# Mutational analysis of a minibinder against a Chlorobiales thioredoxin domain-containing protein

The starting design was a 74-residue minibinder that lay with two helices against a thioredoxin domain-containing protein from Chlorobiales, or possibly one domain of it. All structures and binding effects described here were computed, and none was measured in the laboratory.

Target sequence: MLKIGDVAPEFELDSTDGTKVKLSDFRGKKNVLLSFYPLDFTPVCTAQNCSYSQDLSGFEQYDTVVLPISADSKFAHAAFREKYAMTHHLLSDLHRSAIKSYDVLFEPLNVSKRAYFLIGKDGLLKWMHIENELKDSRTNEELLNAVKSHVN

Starting binder sequence: GDDDDDDDDIELLEKLEKKVVIIQYERSEKIIEKLEDIEDEDEKYFYILIIMKLANVIVDELELLIEEIEKNNQ

Co-folded model of the target and the binder:
Amino acid sequence: MLKIGDVAPEFELDSTDGTKVKLSDFRGKKNVLLSFYPLDFTPVCTAQNCSYSQDLSGFEQYDTVVLPISADSKFAHAAFREKYAMTHHLLSDLHRSAIKSYDVLFEPLNVSKRAYFLIGKDGLLKWMHIENELKDSRTNEELLNAVKSHVN
Amino acid sequence: GDDDDDDDDIELLEKLEKKVVIIQYERSEKIIEKLEDIEDEDEKYFYILIIMKLANVIVDELELLIEEIEKNNQ
Repeated sequence: MLKIGDVAPEFELDSTDGTKVKLSDFRGKKNVLLSFYPLDFTPVCTAQNCSYSQDLSGFEQYDTVVLPISADSKFAHAAFREKYAMTHHLLSDLHRSAIKSYDVLFEPLNVSKRAYFLIGKDGLLKWMHIENELKDSRTNEELLNAVKSHVN
Repeated sequence: GDDDDDDDDIELLEKLEKKVVIIQYERSEKIIEKLEDIEDEDEKYFYILIIMKLANVIVDELELLIEEIEKNNQ
């Protein structure tokens, strides 16, 4: 569906910081790594999101913001973020609008697949990966290498 | 209708939703603890996903109800 060089689909989603976040907010300012994941509080999703909090400076080195997204409500996200003392914010795609436009819906459970989309400051898709299984994930090192290779 | 009554309903539903999130999270943790003796990590992970998805259904429905009330008040 999406391919490298496409204009990345726009979204407007509730964030745990109390604002609505649009992809276009970052145009001309930051690269964006979208990190779609299935569900709050599950082991792989917890480990992945905690690792982002531990390594945000690595992504900032490449002028890149990490935006984790799931279909959980903003209240579930707030509880998840608080329980694990995360230092970054989570985006709520309750209606699956971004999940569908990025073609990462896992239909049997109506949740997102685990997937990553790297979007440049120009709004174009630079790199992407969709995991074959919901339990599979990439390490921060693998993600940082992808960022380094595709955003200068 | 009286707009104050609709605003009171939305506030009550949001208050309920915050309570439901906490209850469902705590309940889900207790259920997941009972899965600790499952050795197959793939099977255990799949059950945890189902349990957490089920726990969120009520929260999802409450948010959709709030949005429908807000839409009808436009």

On the binder's first helix, E17, K18 and V21 gathered around target F75, Y25 rested on target F41, and E29 formed a salt bridge with target K83. On the second, Y45, I48, L49 and M52 covered target residues 41 to 44 and L109, while D42 paired with target K135. Further along, binder N56 and E67 hydrogen-bonded to target D72 and H95, respectively, and binder D60 and E63 lay against target L94.

Each round mutated the template, meaning the best design so far, and was judged against it.

## Round 1. Y25F/E29K/Y45L/I48A

Y25F/E29K/Y45L/I48A was a poorer predicted binder than the template. The model could not place it reliably, so its new contacts were unknown. E29K put a positive charge opposite target K83, Y45L and I48A shrank the side chains covering target P43, and Y25F removed a hydroxyl near target F41. Any of these could have contributed.

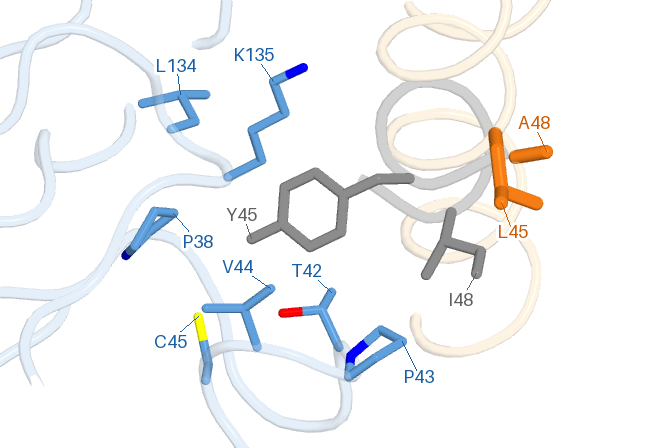
Y45L and I48A near target T42, P43, V44 and K135, with old side chains in gray, new ones in orange and target residues in blue. These views use one predicted model apiece and draw its polar contacts as dashes; the discussion ignores those that don't recur across predictions.

## Round 2. E17D

E17D lowered predicted affinity. Glutamate had leaned on target F75, whereas the variant had no dependable pose. Aspartate keeps the charge but has one less methylene, so it may have offered the ring less nonpolar surface. It is also less favorable in a helix.

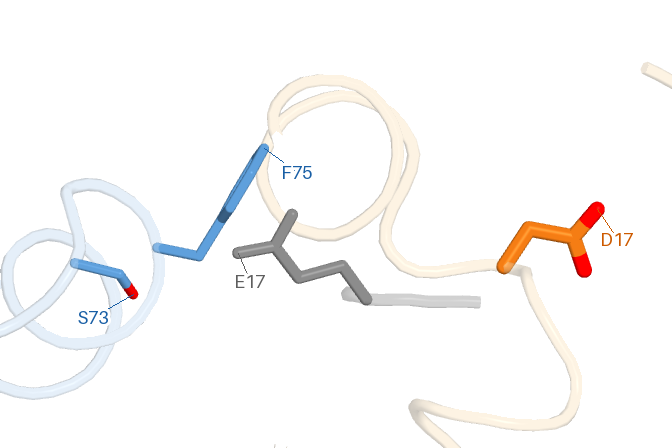
E17D, overlaid on the template's pose, near target S73 and F75.

## Round 3. K18S/Y25L/I48P/I50V

With K18S/Y25L/I48P/I50V, the design was less likely to bind, by the model, and its position was uncertain. The original residues had met target F75, F41, T42/P43 and, marginally, L109, respectively. Proline within the second helix was a plausible liability, although its effect was not isolated.

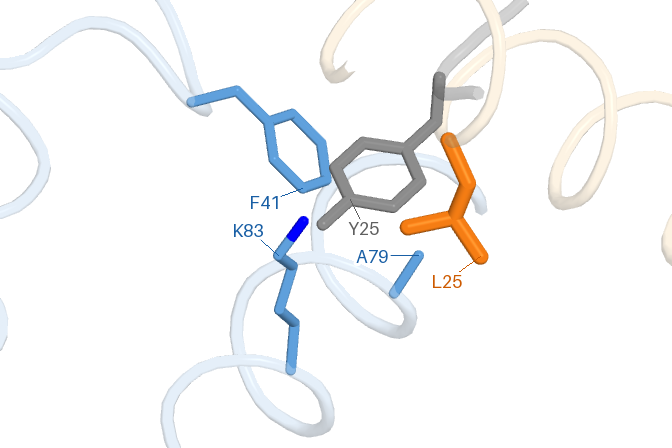
Y25L beside target F41, A79 and K83.

## Round 4. E29D

E29D was inferior by the score. No trustworthy complex emerged to show whether the salt bridge to target K83 survived. Since the charge was unchanged, the result suggested that glutamate's extra reach or helix preference mattered.

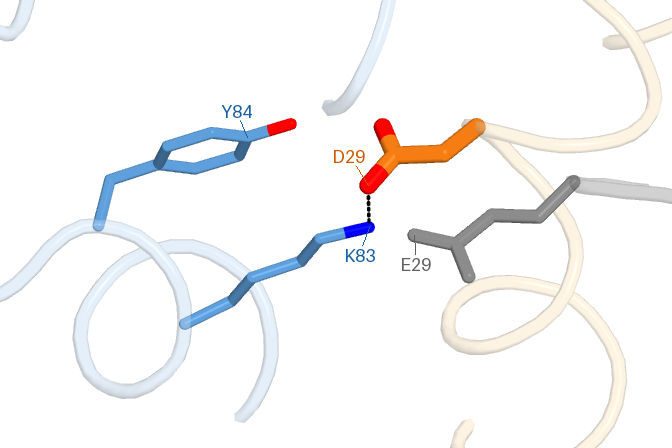
E29D opposite target K83 and Y84.

## Round 5. V59I

V59I gave a poorer predicted binder. Valine had only grazed target S73, and the isoleucine variant could not be positioned with certainty. The added carbon may have caused crowding, but so faint a contact explained little.

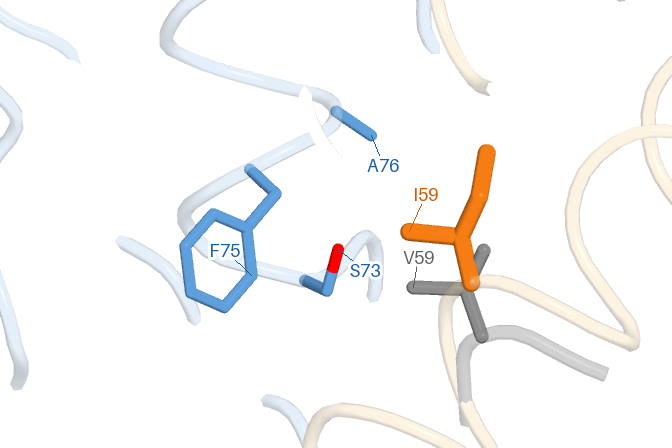
V59I near target S73, F75 and A76.

## Round 6. V21A/Y25L/L54G/D60S

Predicted affinity fell with V21A/Y25L/L54G/D60S, and the binding mode was unresolved. Smaller side chains replaced those touching target F75, F41 and L94. Binder L54 had no consistent target contact, but glycine there could have loosened the helix. These effects could not be separated.

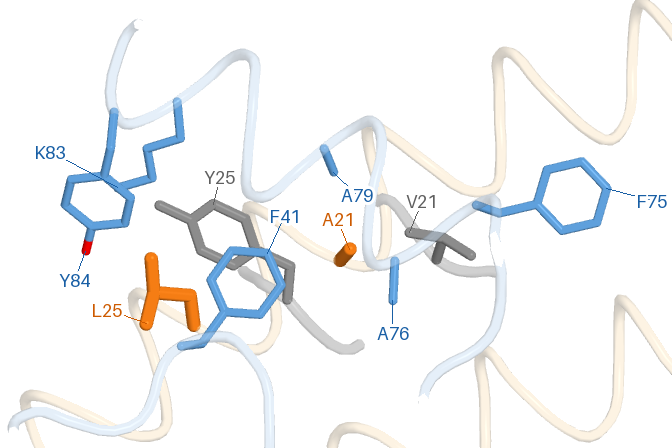
Y25L and V21A near target F41, F75, A76 and A79.

## Round 7. E17D/Y45L/D60N/E63K

E17D/Y45L/D60N/E63K was less likely to bind, by the model, which found no convincing placement. E17D had already been unfavorable alone. In addition, Y45L removed the ring lying on target P43, V44 and K135, while D60N and E63K neutralized one acid and reversed the charge of another beside target L94.

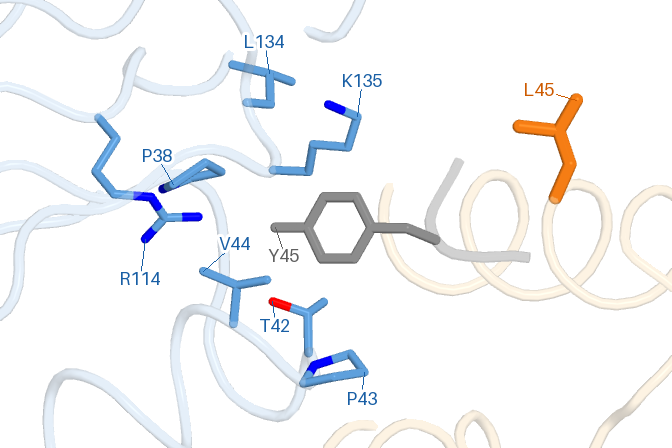
Y45L, overlaid on the template's pose, near target P43, V44, L134 and K135.

## Round 8. L49Q

L49Q proved inferior by the score and left the pose in doubt. Leucine had rested against target L109. Glutamine is similar in size but ends in a polar amide, which was probably a poor match for this hydrophobic surface.

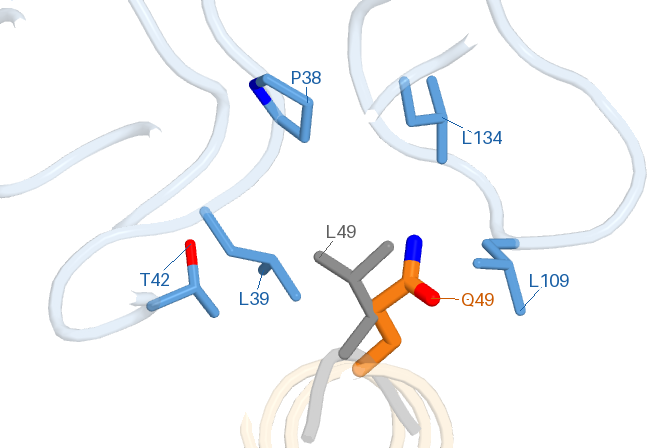
L49Q among target L39, T42, L109 and L134.

## Round 9. I22K

I22K produced a better predicted binder and became the template. Neither isoleucine nor lysine touched the target consistently. Elsewhere, binder D60 gained a hydrogen bond to the backbone of target S73, and binder E63 came against target K74. The benefit was presumably indirect, perhaps through how the helices settled, and the local contacts did not explain it.

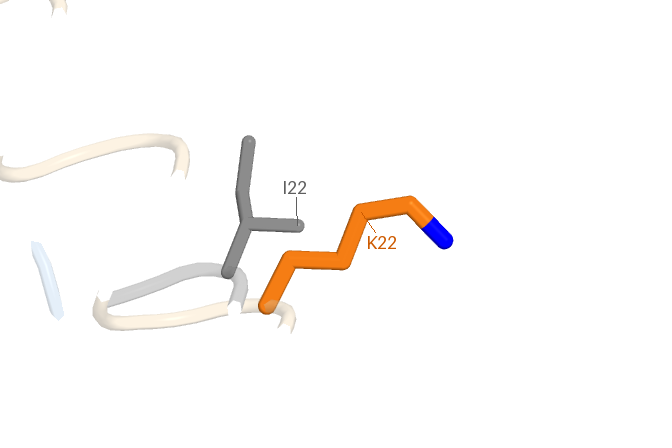
I22K, with no target residue close enough to be drawn.

## Round 10. Y25L/D42Q/L49V/V59T

Y25L/D42Q/L49V/V59T had lower predicted affinity than the new template and no well-defined pose. D42Q removed the charge paired with target K135. Y25L shrank the side chain on target F41 and A76, and L49V shortened the one on target L39 and L109. V59T added polarity at a marginal contact with target S73 and A76. No single cause could be assigned.

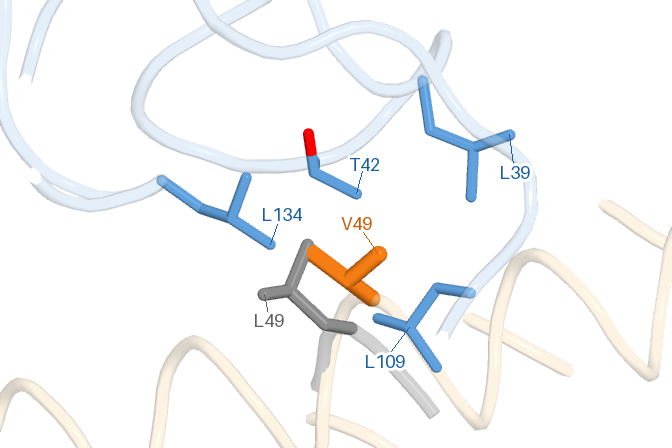
L49V near target L39, T42, L109 and L134.

## Round 11. D60S

D60S was far superior by the score and was carried forward. Aspartate had touched target L94, hydrogen-bonded to the S73 backbone and formed a salt bridge with R96, whereas serine only brushed target A71, S73 and L94. Binder E63 now hydrogen-bonded to target S73 and the K74 backbone, although binder Y45 lost contact with target V44.

The smaller, neutral residue may have let the helix sit more comfortably against this loop, outweighing the lost salt bridge. The same mutation had been part of the poorer variant in round 6, showing how a combination can conceal a useful change.

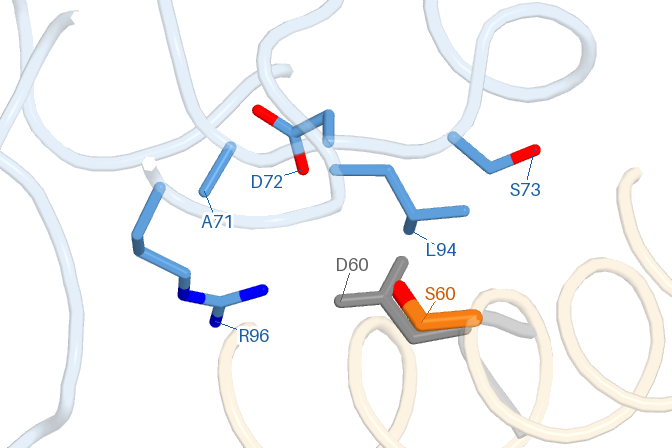
D60S beside target A71, D72, S73, L94 and R96.

## Round 12. E26P

E26P made a poorer predicted binder. Position 26 had no persistent target contact before or after, so the contacts offered no explanation. Proline may have disturbed the first helix next to binder Y25.

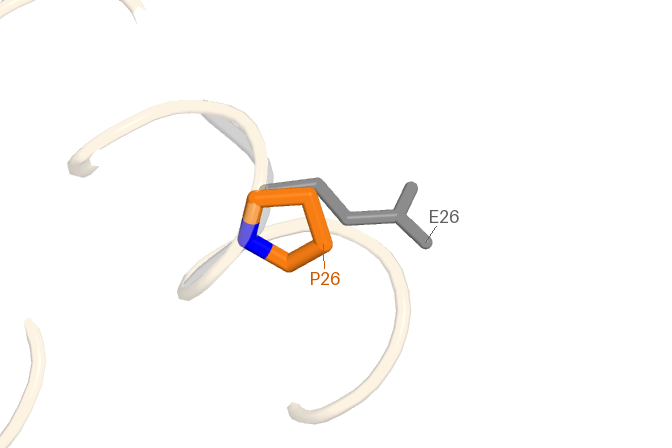
E26P, which had no target residue near enough to show.

## Round 13. Y25L

Y25L alone made the design far less likely to bind, by the model. Tyrosine had lain against target F41 and A76, and with leucine the complex was no longer reliably defined. The broad aromatic ring apparently supplied packing that leucine could not reproduce in this template.

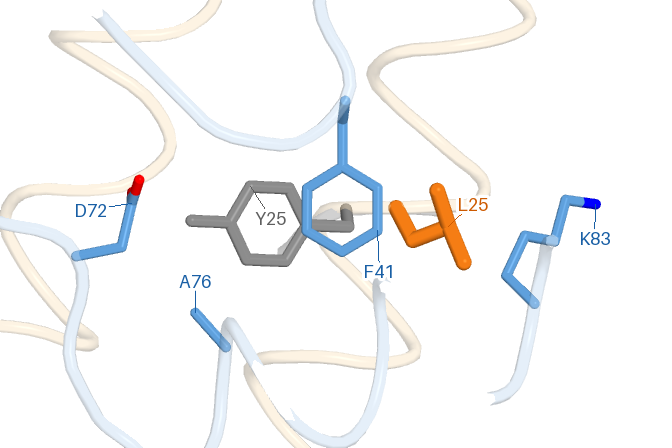
Y25L near target F41, D72, A76 and K83.

## Round 14. E14R/E17M/E29I/E63Y

Predicted affinity was much lower for E14R/E17M/E29I/E63Y, which had no credible placement. Binder E14 and E17 had both touched target F75, and E29 had paired with target K83. E63Y replaced the glutamate hydrogen-bonded to target S73 and K74 with a bulky ring. Any relief of its repulsion with target D14 was evidently insufficient to offset the combined changes.

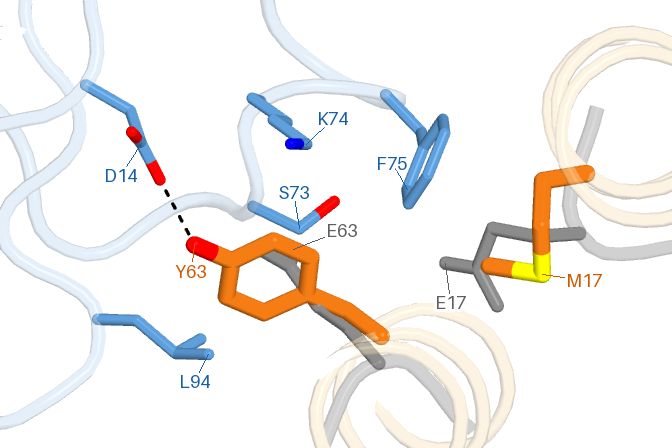
E63Y and E17M near target D14, S73, K74, F75 and L94.

## Round 15. G1N/E17T/V21A/Y25L

G1N/E17T/V21A/Y25L was about level with the template by the score and was not adopted. Binder T17 and A21 still touched target F75, L25 met target F41, A79 and K83, and position 1 stayed out of the interface.

Binder Q24 and S28 now reached target F41, and binder K22 paired with target E82. Meanwhile, binder K53 lost its hydrogen bond to the target L109 backbone, and binder N56 lost target L39 and D72. This redistribution suggested a shifted fit in which leucine at 25 was tolerable.

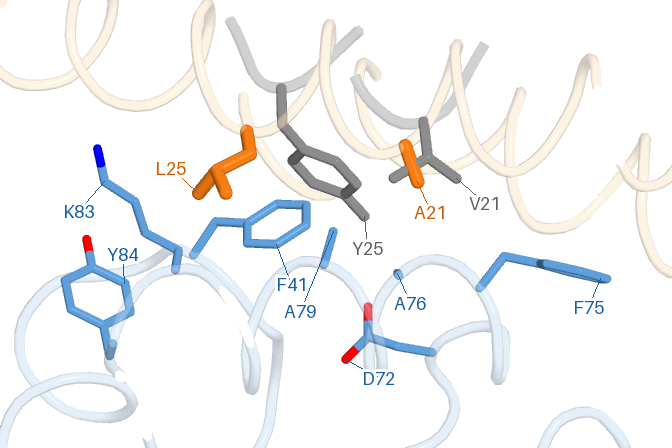
Y25L and V21A near target F41, F75, A76, A79 and K83.

## Round 16. E17T/K18R/E26P/N56S

E17T/K18R/E26P/N56S raised predicted affinity and became the template. Binder T17 and R18 remained on target F75, which binder I66 now also touched, although binder V21 lost target A76. Binder S56 kept the hydrogen bond to target D72 but gave up target L39. Binder K53 gained contact with L39 and a hydrogen bond to the target N110 backbone, possibly using room freed by serine.

Binder P26 remained away from the target. It had been unfavorable alone, so its retention did not show that it helped, and no individual mutation could be credited.

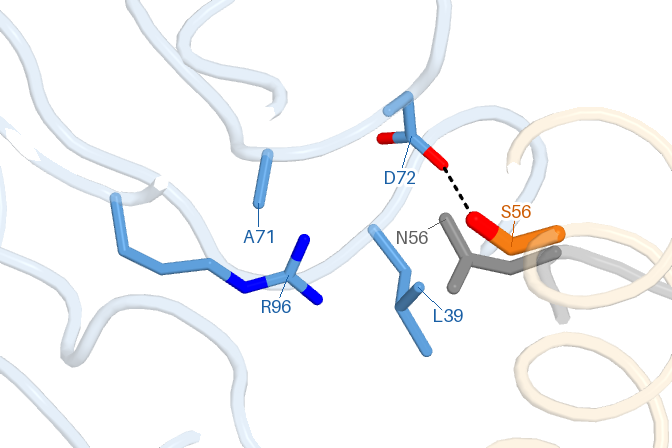
N56S beside target L39, A71, D72 and R96.

## Round 17. Y25L

On this template, Y25L gave a far poorer predicted binder. Tyrosine had again covered target F41 and A76, and the leucine variant lacked a reliable pose. Because T17 was already present, threonine there was apparently not enough to explain the tolerance seen in round 15.

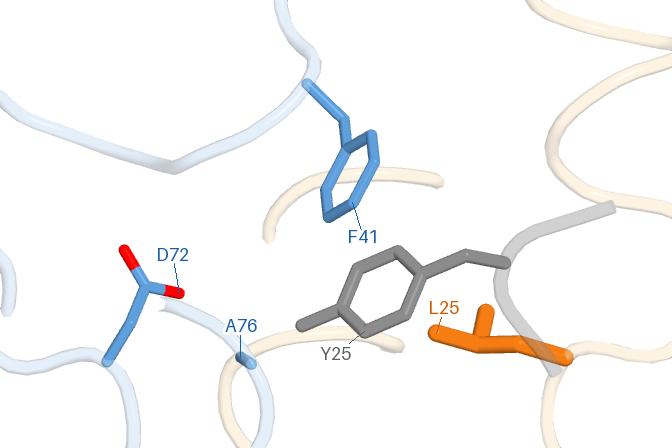
Y25L, overlaid on the template's pose, near target F41, D72 and A76.

## The final design and the target's preferences

The best design came from round 16 and carried E17T/K18R/I22K/E26P/N56S/D60S. It was a far better predicted binder than the start, with a confidently modelled interface.

Final binder sequence: GDDDDDDDDIELLEKLTRKVVKIQYPRSEKIIEKLEDIEDEDEKYFYILIIMKLASVIVSELELLIEEIEKNNQ

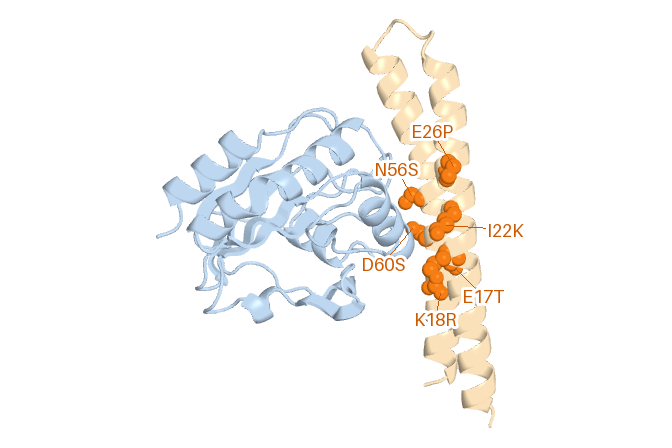
The final complex, with the target in pale blue, the binder in pale orange and side chains that differ from the start as orange spheres.

The predictions favored a binder that covered the target's two phenylalanines. Binder E14, T17, R18, V21 and I66 surrounded target F75, while Y25 and M52 met target F41. Tyrosine was preferred at 25, where leucine was tolerated in only one combination. Hydrophobic L49 suited target L109 and L134, with binder Y45 and I48 covering target V44 and P43 nearby.

Facing target residues 71 to 74, the predictions favored small polar side chains: serine clearly at binder position 60, and tentatively at 56. These accompanied hydrogen bonds from binder E63 and K53 to the target backbone. At the edges, binder E29 and D42 paired with target K83 and K135, and binder E67 hydrogen-bonded to target H95. Lysine was preferred to isoleucine at binder position 22, despite making no steady contact.

The changes to avoid, by the model, were aspartate at binder positions 17 or 29, glutamine at 49, isoleucine at 59, and leucine at 25 or proline at 26 introduced alone.